The target is a phytocyanin domain-containing protein from rosids.

Target sequence: MAGLRYSGIVLLVIATSMAMTEARTIVVGGSENWRFGYNYTDWALKNSPLYINDKLVFKFDAPHNVYLLPNLYSYLKCDFGGAKLLAGAPNGAGEGFEVVLNQWRLYYFTSSNDKDCSDGLMKFFAMPLPRWQ

Starting minibinder sequence: MSEEKRERIARKFQRIVRKIARLVQKFGKPPEEAVRIVEDLFRKMQERGLDRVADEVDRKLDKLERKLDELERQ

Modelled complex:
Amino acid sequence: MAGLRYSGIVLLVIATSMAMTEARTIVVGGSENWRFGYNYTDWALKNSPLYINDKLVFKFDAPHNVYLLPNLYSYLKCDFGGAKLLAGAPNGAGEGFEVVLNQWRLYYFTSSNDKDCSDGLMKFFAMPLPRWQ
Amino acid sequence: MSEEKRERIARKFQRIVRKIARLVQKFGKPPEEAVRIVEDLFRKMQERGLDRVADEVDRKLDKLERKLDELERQ
């Protein structure tokens, strides 16, 4: 009995350690989802650090969308020249749209709809940390 | 790499990201030179590794903030 209980404790510790190193799935904005007027910069800071292969889920209603901007200038000016559409307006329904952070780079996320980026605070940036080990 | 070292790197990274977010919020229309400096610091972190450059990046962000504060007061 002691050996079995000890083996169970060791397995739990191993499983816990593996879970702590596994990629997470994180809903952008938490319960607020991806919408006009919520402070996503603050949200991103509270959920920092993110790690390589973490998954961001964007849940939203039309006409919002998800764009990846190419640099800090575009992000600050809400300039969609060179932007990449990641999710169109219908793709935020249900389980949402998933982005895997699989590169060690800055990601600049926003919505191009109307004033979402310029006035709606619907933007944030993230740079996932590498996983070591 | 030890867990203590990983935690230290993560804390330095969090501090850097927080400083950049604060700068972006505080200077809504920063000079182009300031934007270029921030982008170069990000590129340095990507190319050389956060562990090797975090302290330098942190110091340079503090210097940039002080410069921007001085320019705003003029």

All structures and outcomes described here are computed predictions, and none has been verified by measurement.

## Step 1: position 39

What does Glu39Tyr, in the binder's second helix, do to the starting design?

Prediction: The variant is inferior by the score. Glu39 rests against target Leu72 and hydrogen-bonds to its backbone. The tyrosine instead meets target Ala44, Leu45, Ser48 and Phe125, with the binder in a different pose. The bulky ring may not fit the glutamate's site. The starting sequence remains the working design.

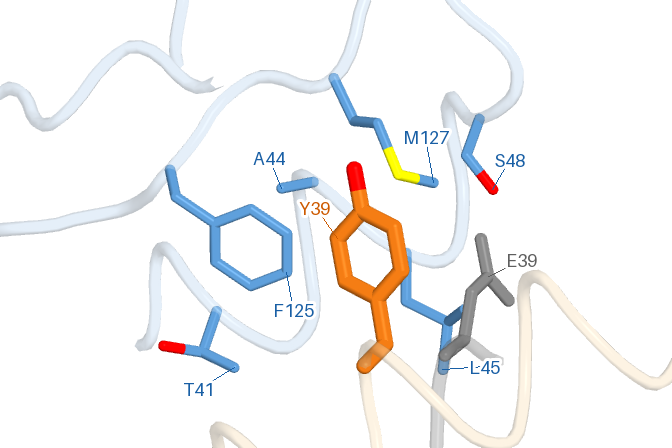
Glu39Tyr near target Ala44, Leu45, Ser48 and Phe125, with the old binder laid onto the new pose, the old side chain gray, the new one orange and target residues blue. Throughout, dashed lines are the polar contacts of just the one model drawn; some don't hold up in repeat predictions, and the text doesn't count them.

## Step 2: positions 21, 32 and 39

How does Ala21Leu+Glu32Met+Glu39Val, spanning the first two helices, fare?

Prediction: The calculation disfavors it, and it is dropped. The binder shifts, taking position 21 from target Leu45 to Tyr75 and Leu76. Met32 keeps the glutamate's contact with target Tyr73, but Val39, whose side chain cannot hydrogen-bond, has no steady partner. Binder Gln14 also loses its bond to the target's Ser48 backbone. These missing bonds may outweigh the new packing.

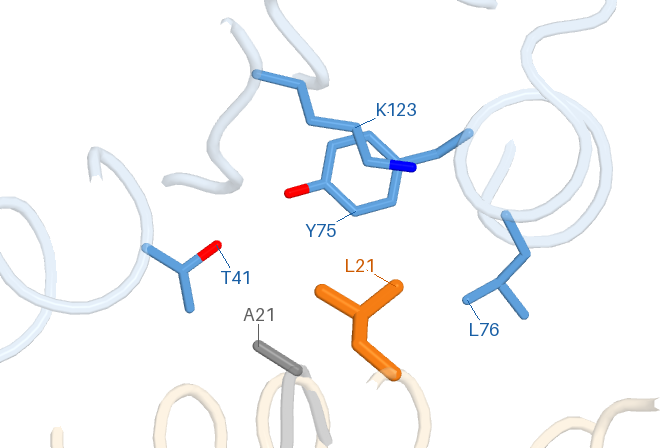
Ala21Leu among target Thr41, Tyr75, Leu76 and Lys123, with the old binder overlaid on the new pose.

## Step 3: position 18

What follows from Arg18Lys in the first helix?

Prediction: A predicted gain. The arginine only grazes target Leu45, whereas lysine lies against both Leu45 and Ser48, suggesting that a slimmer side chain of the same charge fits better. The pose shifts, bringing binder Glu7 to target Trp132 and binder Ala10 to target Trp104 and Pro130, although binder Phe13 leaves target Leu129. Lys18 enters the working design.

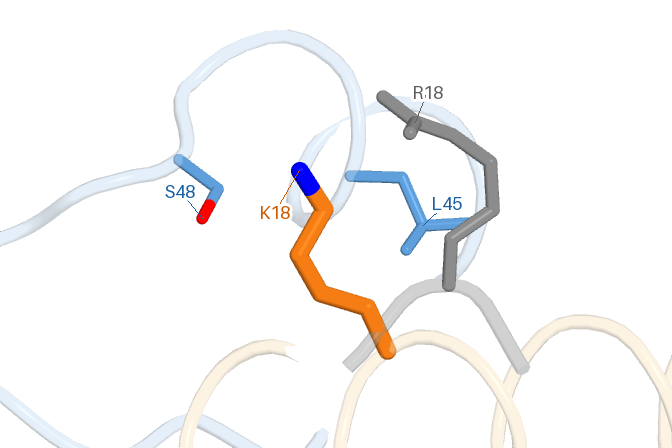
Arg18Lys beside target Leu45 and Ser48.

## Step 4: positions 13, 14 and 22

How does the first helix respond to Phe13Tyr+Gln14Asp+Arg22Phe?

Prediction: The result is far inferior by the score and is not kept. Tyr13 retains target Trp104 and Met127 and adds Leu129. The shorter Asp14 still hydrogen-bonds to target Ser48 but no longer reaches Pro49 or Leu129, and Phe22 finds no lasting contact. A charge beside that nonpolar patch and an unused aromatic ring are both plausible costs.

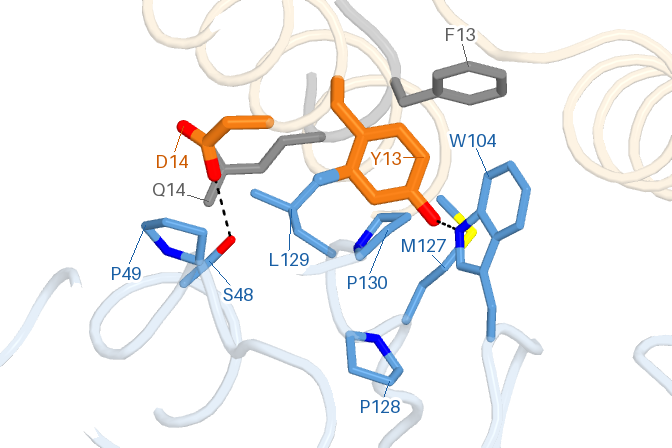
Gln14Asp and Phe13Tyr near target Ser48, Pro49, Trp104, Met127 and Leu129, with the old binder overlaid on the new pose.

## Step 5: position 21

What does Ala21Leu do alone?

Prediction: It brings a large predicted loss. Alanine sits against target Leu45 and Phe125, but leucine ends up at Tyr75 and Leu76, as in step 2. The binder moves, and its Glu7 and Ala10 give up the contacts gained in step 3. In this background, the larger side chain seems to displace the helix. The working design is unchanged.

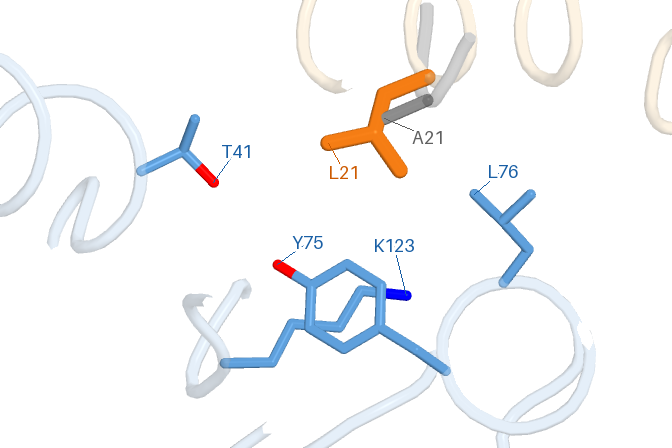
Ala21Leu with target Thr41, Tyr75, Leu76 and Lys123, the old binder superimposed on the new pose.

## Step 6: positions 10, 21 and 42

What happens with Ala10Arg+Ala21Leu+Phe42Met?

Prediction: This combination is favored by the calculation. In the first helix, Arg10 lies along target Leu129 and hydrogen-bonds to the Pro130 backbone, while Leu21 now nestles among target Thr41, Ala44, Leu45 and Phe125. In the second, Met42 keeps the phenylalanine's contacts with target Trp104, Leu106 and Met127 and adds Arg105. Leucine's fit apparently depends on its companions, though no single substitution can take the credit. All three join the working design.

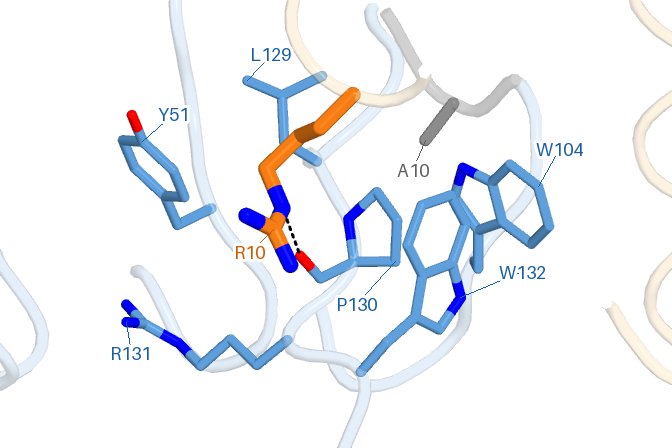
Ala10Arg near target Trp104, Leu129, Pro130 and Trp132.

## Step 7: position 42

What if Met42Phe restores the original residue?

Prediction: The calculation strongly disfavors the reversal. Methionine touches target Trp104, Arg105, Leu106 and Met127, whereas phenylalanine keeps only Leu106, and the pose shifts. Binder Gln25 also loses its hydrogen bond to target Asp42. This step isolates the value of Met42 in the working design, where a flexible chain probably follows the surface better than a rigid ring. Met42 stays.

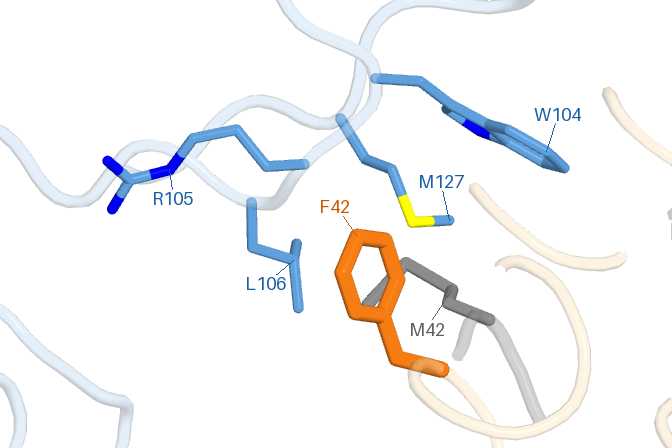
Met42Phe beside target Trp104, Arg105, Leu106 and Met127, with the old binder overlaid on the new pose.

## Step 8: positions 10, 18 and 50

How does Arg10Leu+Lys18Ala+Leu50Val compare with the working design?

Prediction: It is inferior by the score and is set aside. Leu10 contacts target Met127 and Leu129 but cannot replace arginine's hydrogen bond. Ala18 gives up target Leu45 and Ser48, and Val50, in the third helix, loses target Trp132. The pose shifts, perhaps because all three side chains have less reach.

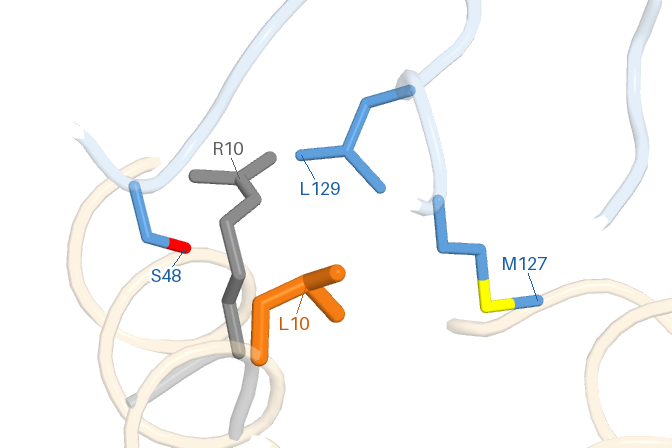
Arg10Leu near target Ser48, Met127 and Leu129, the old binder superimposed on the new pose.

## Step 9: position 6

What is the effect of Arg6Gly, early in the first helix?

Prediction: A predicted loss, so Arg6 stays. Arginine leans on target Trp132, which glycine hardly reaches. Losing cover for that large ring is a likely cause, and glycine's tendency to loosen helices may add to it.

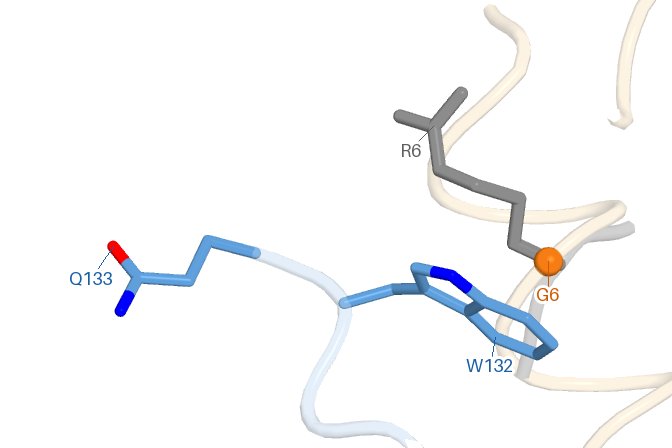
Arg6Gly beside target Trp132 and Gln133.

## Step 10: positions 20 and 46

Where does Ile20Asn+Gln46Phe lead?

Prediction: To a large predicted loss, and neither substitution is kept. Asn20, in the first helix, still touches target Phe125, but a polar amide is probably a poorer partner for the ring. In the second helix, Gln46 contacts target Trp104 and hydrogen-bonds to its backbone, whereas Phe46 has no stable hold on the target. Either change could be responsible.

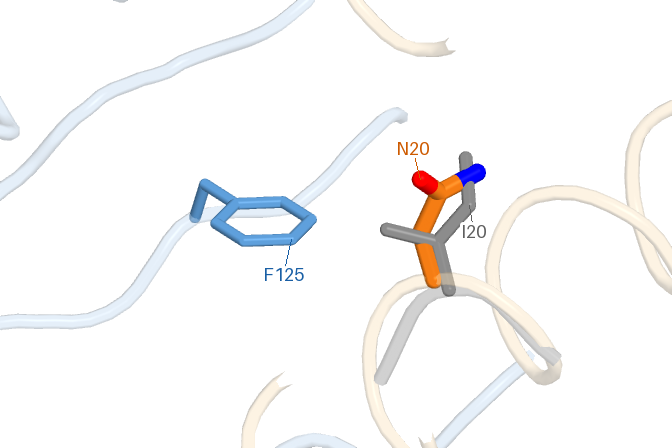
Ile20Asn against target Phe125.

## Step 11: positions 14, 24 and 25

What comes of Gln14Met+Val24Trp+Gln25Glu, all in the first helix?

Prediction: By the score it is far inferior, and the working design stands. Met14 preserves contact with target Pro49 and Leu129, and Trp24 adds target Tyr75 to Thr41 and Phe125. Glu25 trades a hydrogen bond with target Asp42 for one with Asn39, leaving its negative charge close to Asp42. Repulsion is a likely contributor, though tryptophan's bulk may also matter.

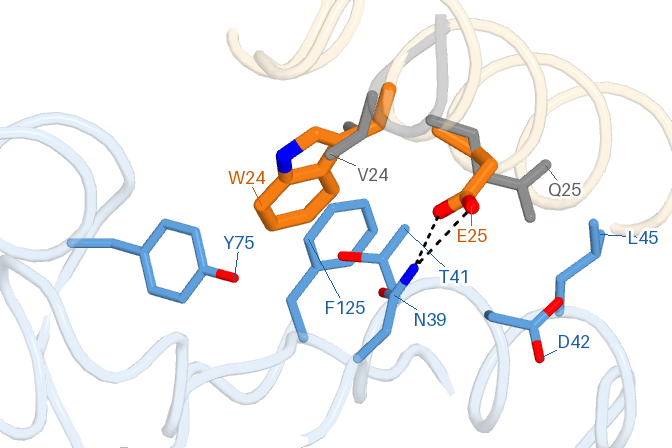
Val24Trp and Gln25Glu among target Asn39, Thr41, Asp42, Tyr75 and Phe125.

## Step 12: positions 24 and 32

What difference does Val24Ile+Glu32Leu make?

Prediction: The pair is disfavored by the calculation and discarded. Ile24 meets target Thr41 and Phe125 as valine does, while Leu32 keeps target Leu76 but loses Leu72. Binder Leu21 and Pro30 both come away from target Phe125, which suggests that the changes disturb neighboring packing.

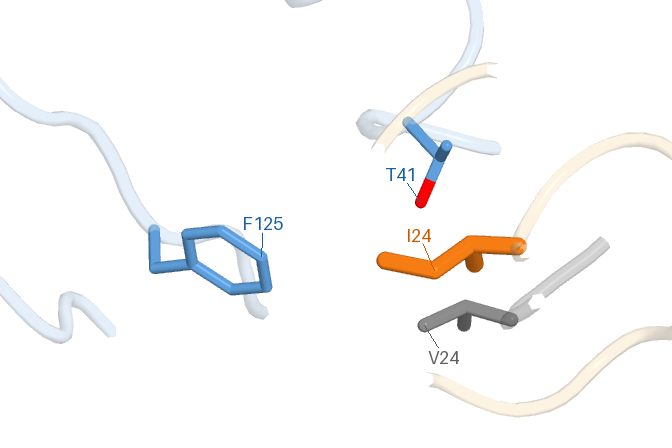
Val24Ile beside target Thr41 and Phe125.

## Step 13: positions 14 and 18

How does Gln14Gly+Lys18Phe turn out?

Prediction: It gives a predicted loss and is not carried forward. Phe18 covers target Leu45 and Ser48 as lysine does, but Gly14 loses target Pro49 and only brushes Leu129. Binder Arg6 and Ile9 also leave target Trp132. A gap at position 14, or a less stable helix, could explain the result.

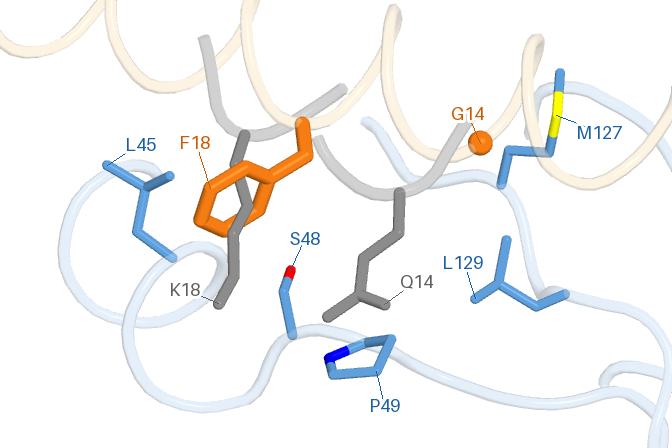
Lys18Phe and Gln14Gly near target Leu45, Ser48, Pro49 and Leu129.

## Step 14: positions 25, 39 and 50

What does Gln25Met+Glu39Arg+Leu50Asp, one substitution per helix, produce?

Prediction: A variant strongly disfavored by the calculation. Met25 touches target Thr41 and Asp42 without glutamine's hydrogen bond. Glu39 contacts target Leu106 and hydrogen-bonds to Tyr108, but Arg39 has no consistent partner. Asp50 abandons target Trp132. Each substitution removes an interaction, so the cost may be shared, and none is kept.

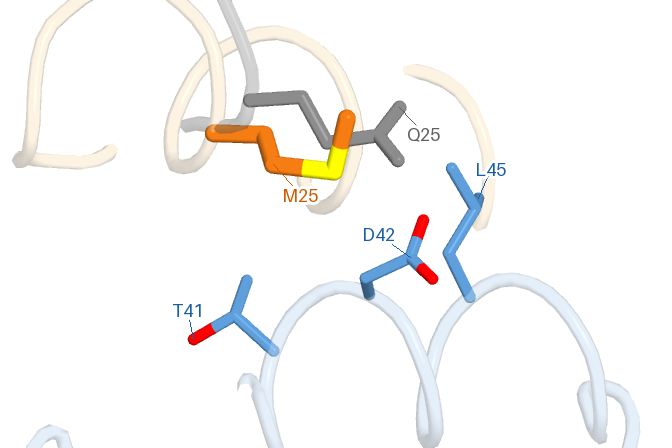
Gln25Met beside target Thr41, Asp42 and Leu45.

## Step 15: positions 10 and 20

How does the working design respond to Arg10Phe+Ile20Glu?

Prediction: With a large predicted loss, so both are dropped. Phe10 lies on target Met127 and Leu129 without the bond to Pro130, and position 20 moves from target Phe125 to Leu76 as the binder adopts a different pose. As in step 10, a polar residue at position 20 may be ill suited to the aromatic surface.

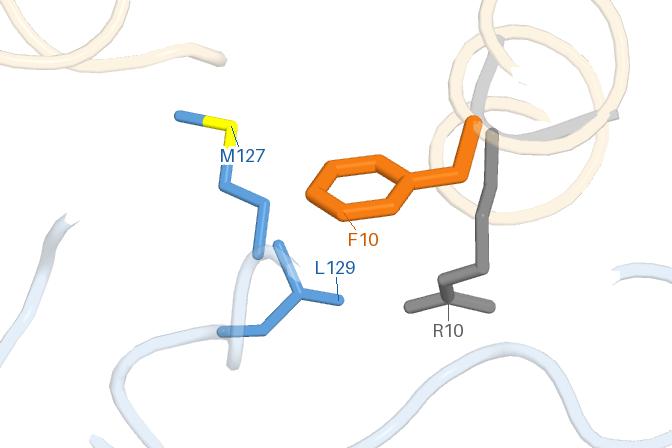
Arg10Phe near target Met127 and Leu129, with the old binder overlaid on the new pose.

## Step 16: positions 10, 21 and 32

What results from Arg10Met+Leu21Lys+Glu32Gln?

Prediction: This variant is far inferior by the score and is left behind. Met10 touches target Pro130 and Trp132 but lacks the backbone hydrogen bond. Lys21 keeps target Leu45 and Phe125, loses Thr41 and Ala44, and brings charge into a largely nonpolar site. These seem likelier causes than Gln32, which retains target Leu72 and Leu76.

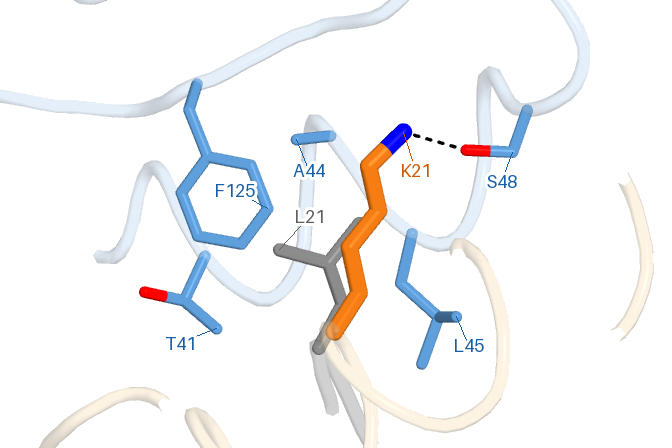
Leu21Lys among target Thr41, Ala44, Leu45 and Phe125.

## Step 17: positions 14 and 20

What does Gln14Leu+Ile20Leu do?

Prediction: It is superior by the score, and both substitutions enter the working design. Leu14 keeps target Pro49 and Leu129, and Leu20 keeps target Phe125, while binder Pro30 loses target Leu76. The contacts alone do not explain the gain. Leucine may match these nonpolar partners better, but neither substitution is tested separately.

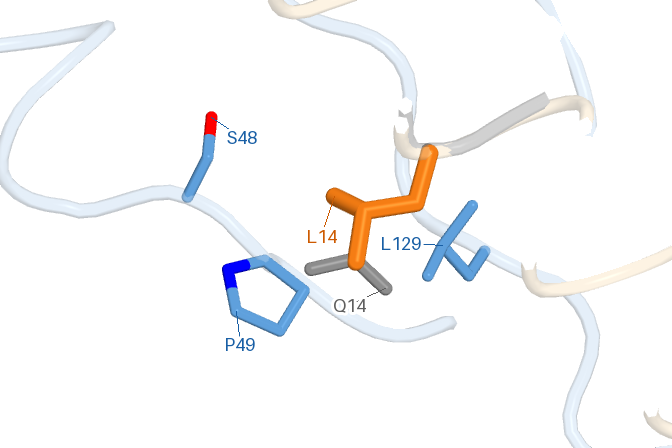
Gln14Leu beside target Ser48, Pro49 and Leu129.

## The resulting design

The best design overall comes from step 17 and is far superior to the start by the score. It carries Ala10Arg+Gln14Leu+Arg18Lys+Ile20Leu+Ala21Leu+Phe42Met.

Final sequence: MSEEKRERIRRKFLRIVKKLLRLVQKFGKPPEEAVRIVEDLMRKMQERGLDRVADEVDRKLDKLERKLDELERQ

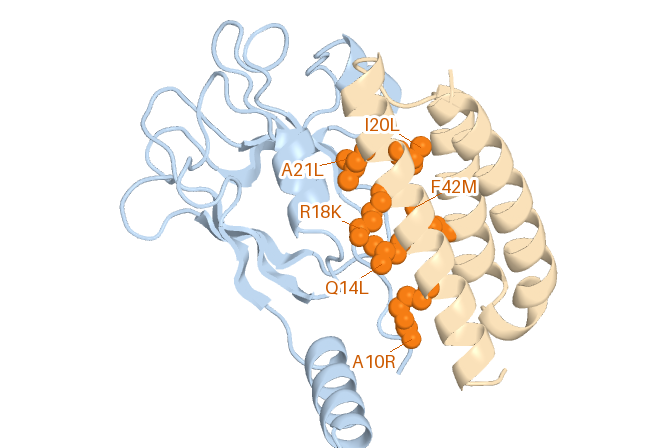
The final complex, with the target pale blue, the binder pale orange and side chains that differ from the start shown as orange spheres.

## What does this target want from a binder?

The predictions favor a largely nonpolar face on the binder's first helix: Phe13 on target Trp104 and Met127, Leu14 on target Pro49 and Leu129, and Leu20, Leu21 and Val24 around target Phe125. Lysine is preferred to arginine at binder position 18, beside target Leu45 and Ser48. On the second helix, flexible Met42 is preferred to phenylalanine against target Trp104, Arg105 and Met127. Context matters, since binder Leu21 is favored when it arrives with Arg10 and Met42 but strongly disfavored alone.

Around this core, the favored design has side chains that hydrogen-bond: binder Arg10 and Gln46 to the backbone of target Pro130 and Trp104, and binder Gln25 and Glu39 to target Asp42 and Tyr108, respectively. Binder Arg6, Ile9, Met45 and Leu50 supply the bulk to cover target Trp132.

The calculation disfavors variants that remove those bonds, put polar or charged residues at binder positions 20 or 21, place an acid at 25 near target Asp42, or cut positions 6, 14 or 18 down to glycine or alanine. Most of these warnings come from combined substitutions, so the share of each remains an inference.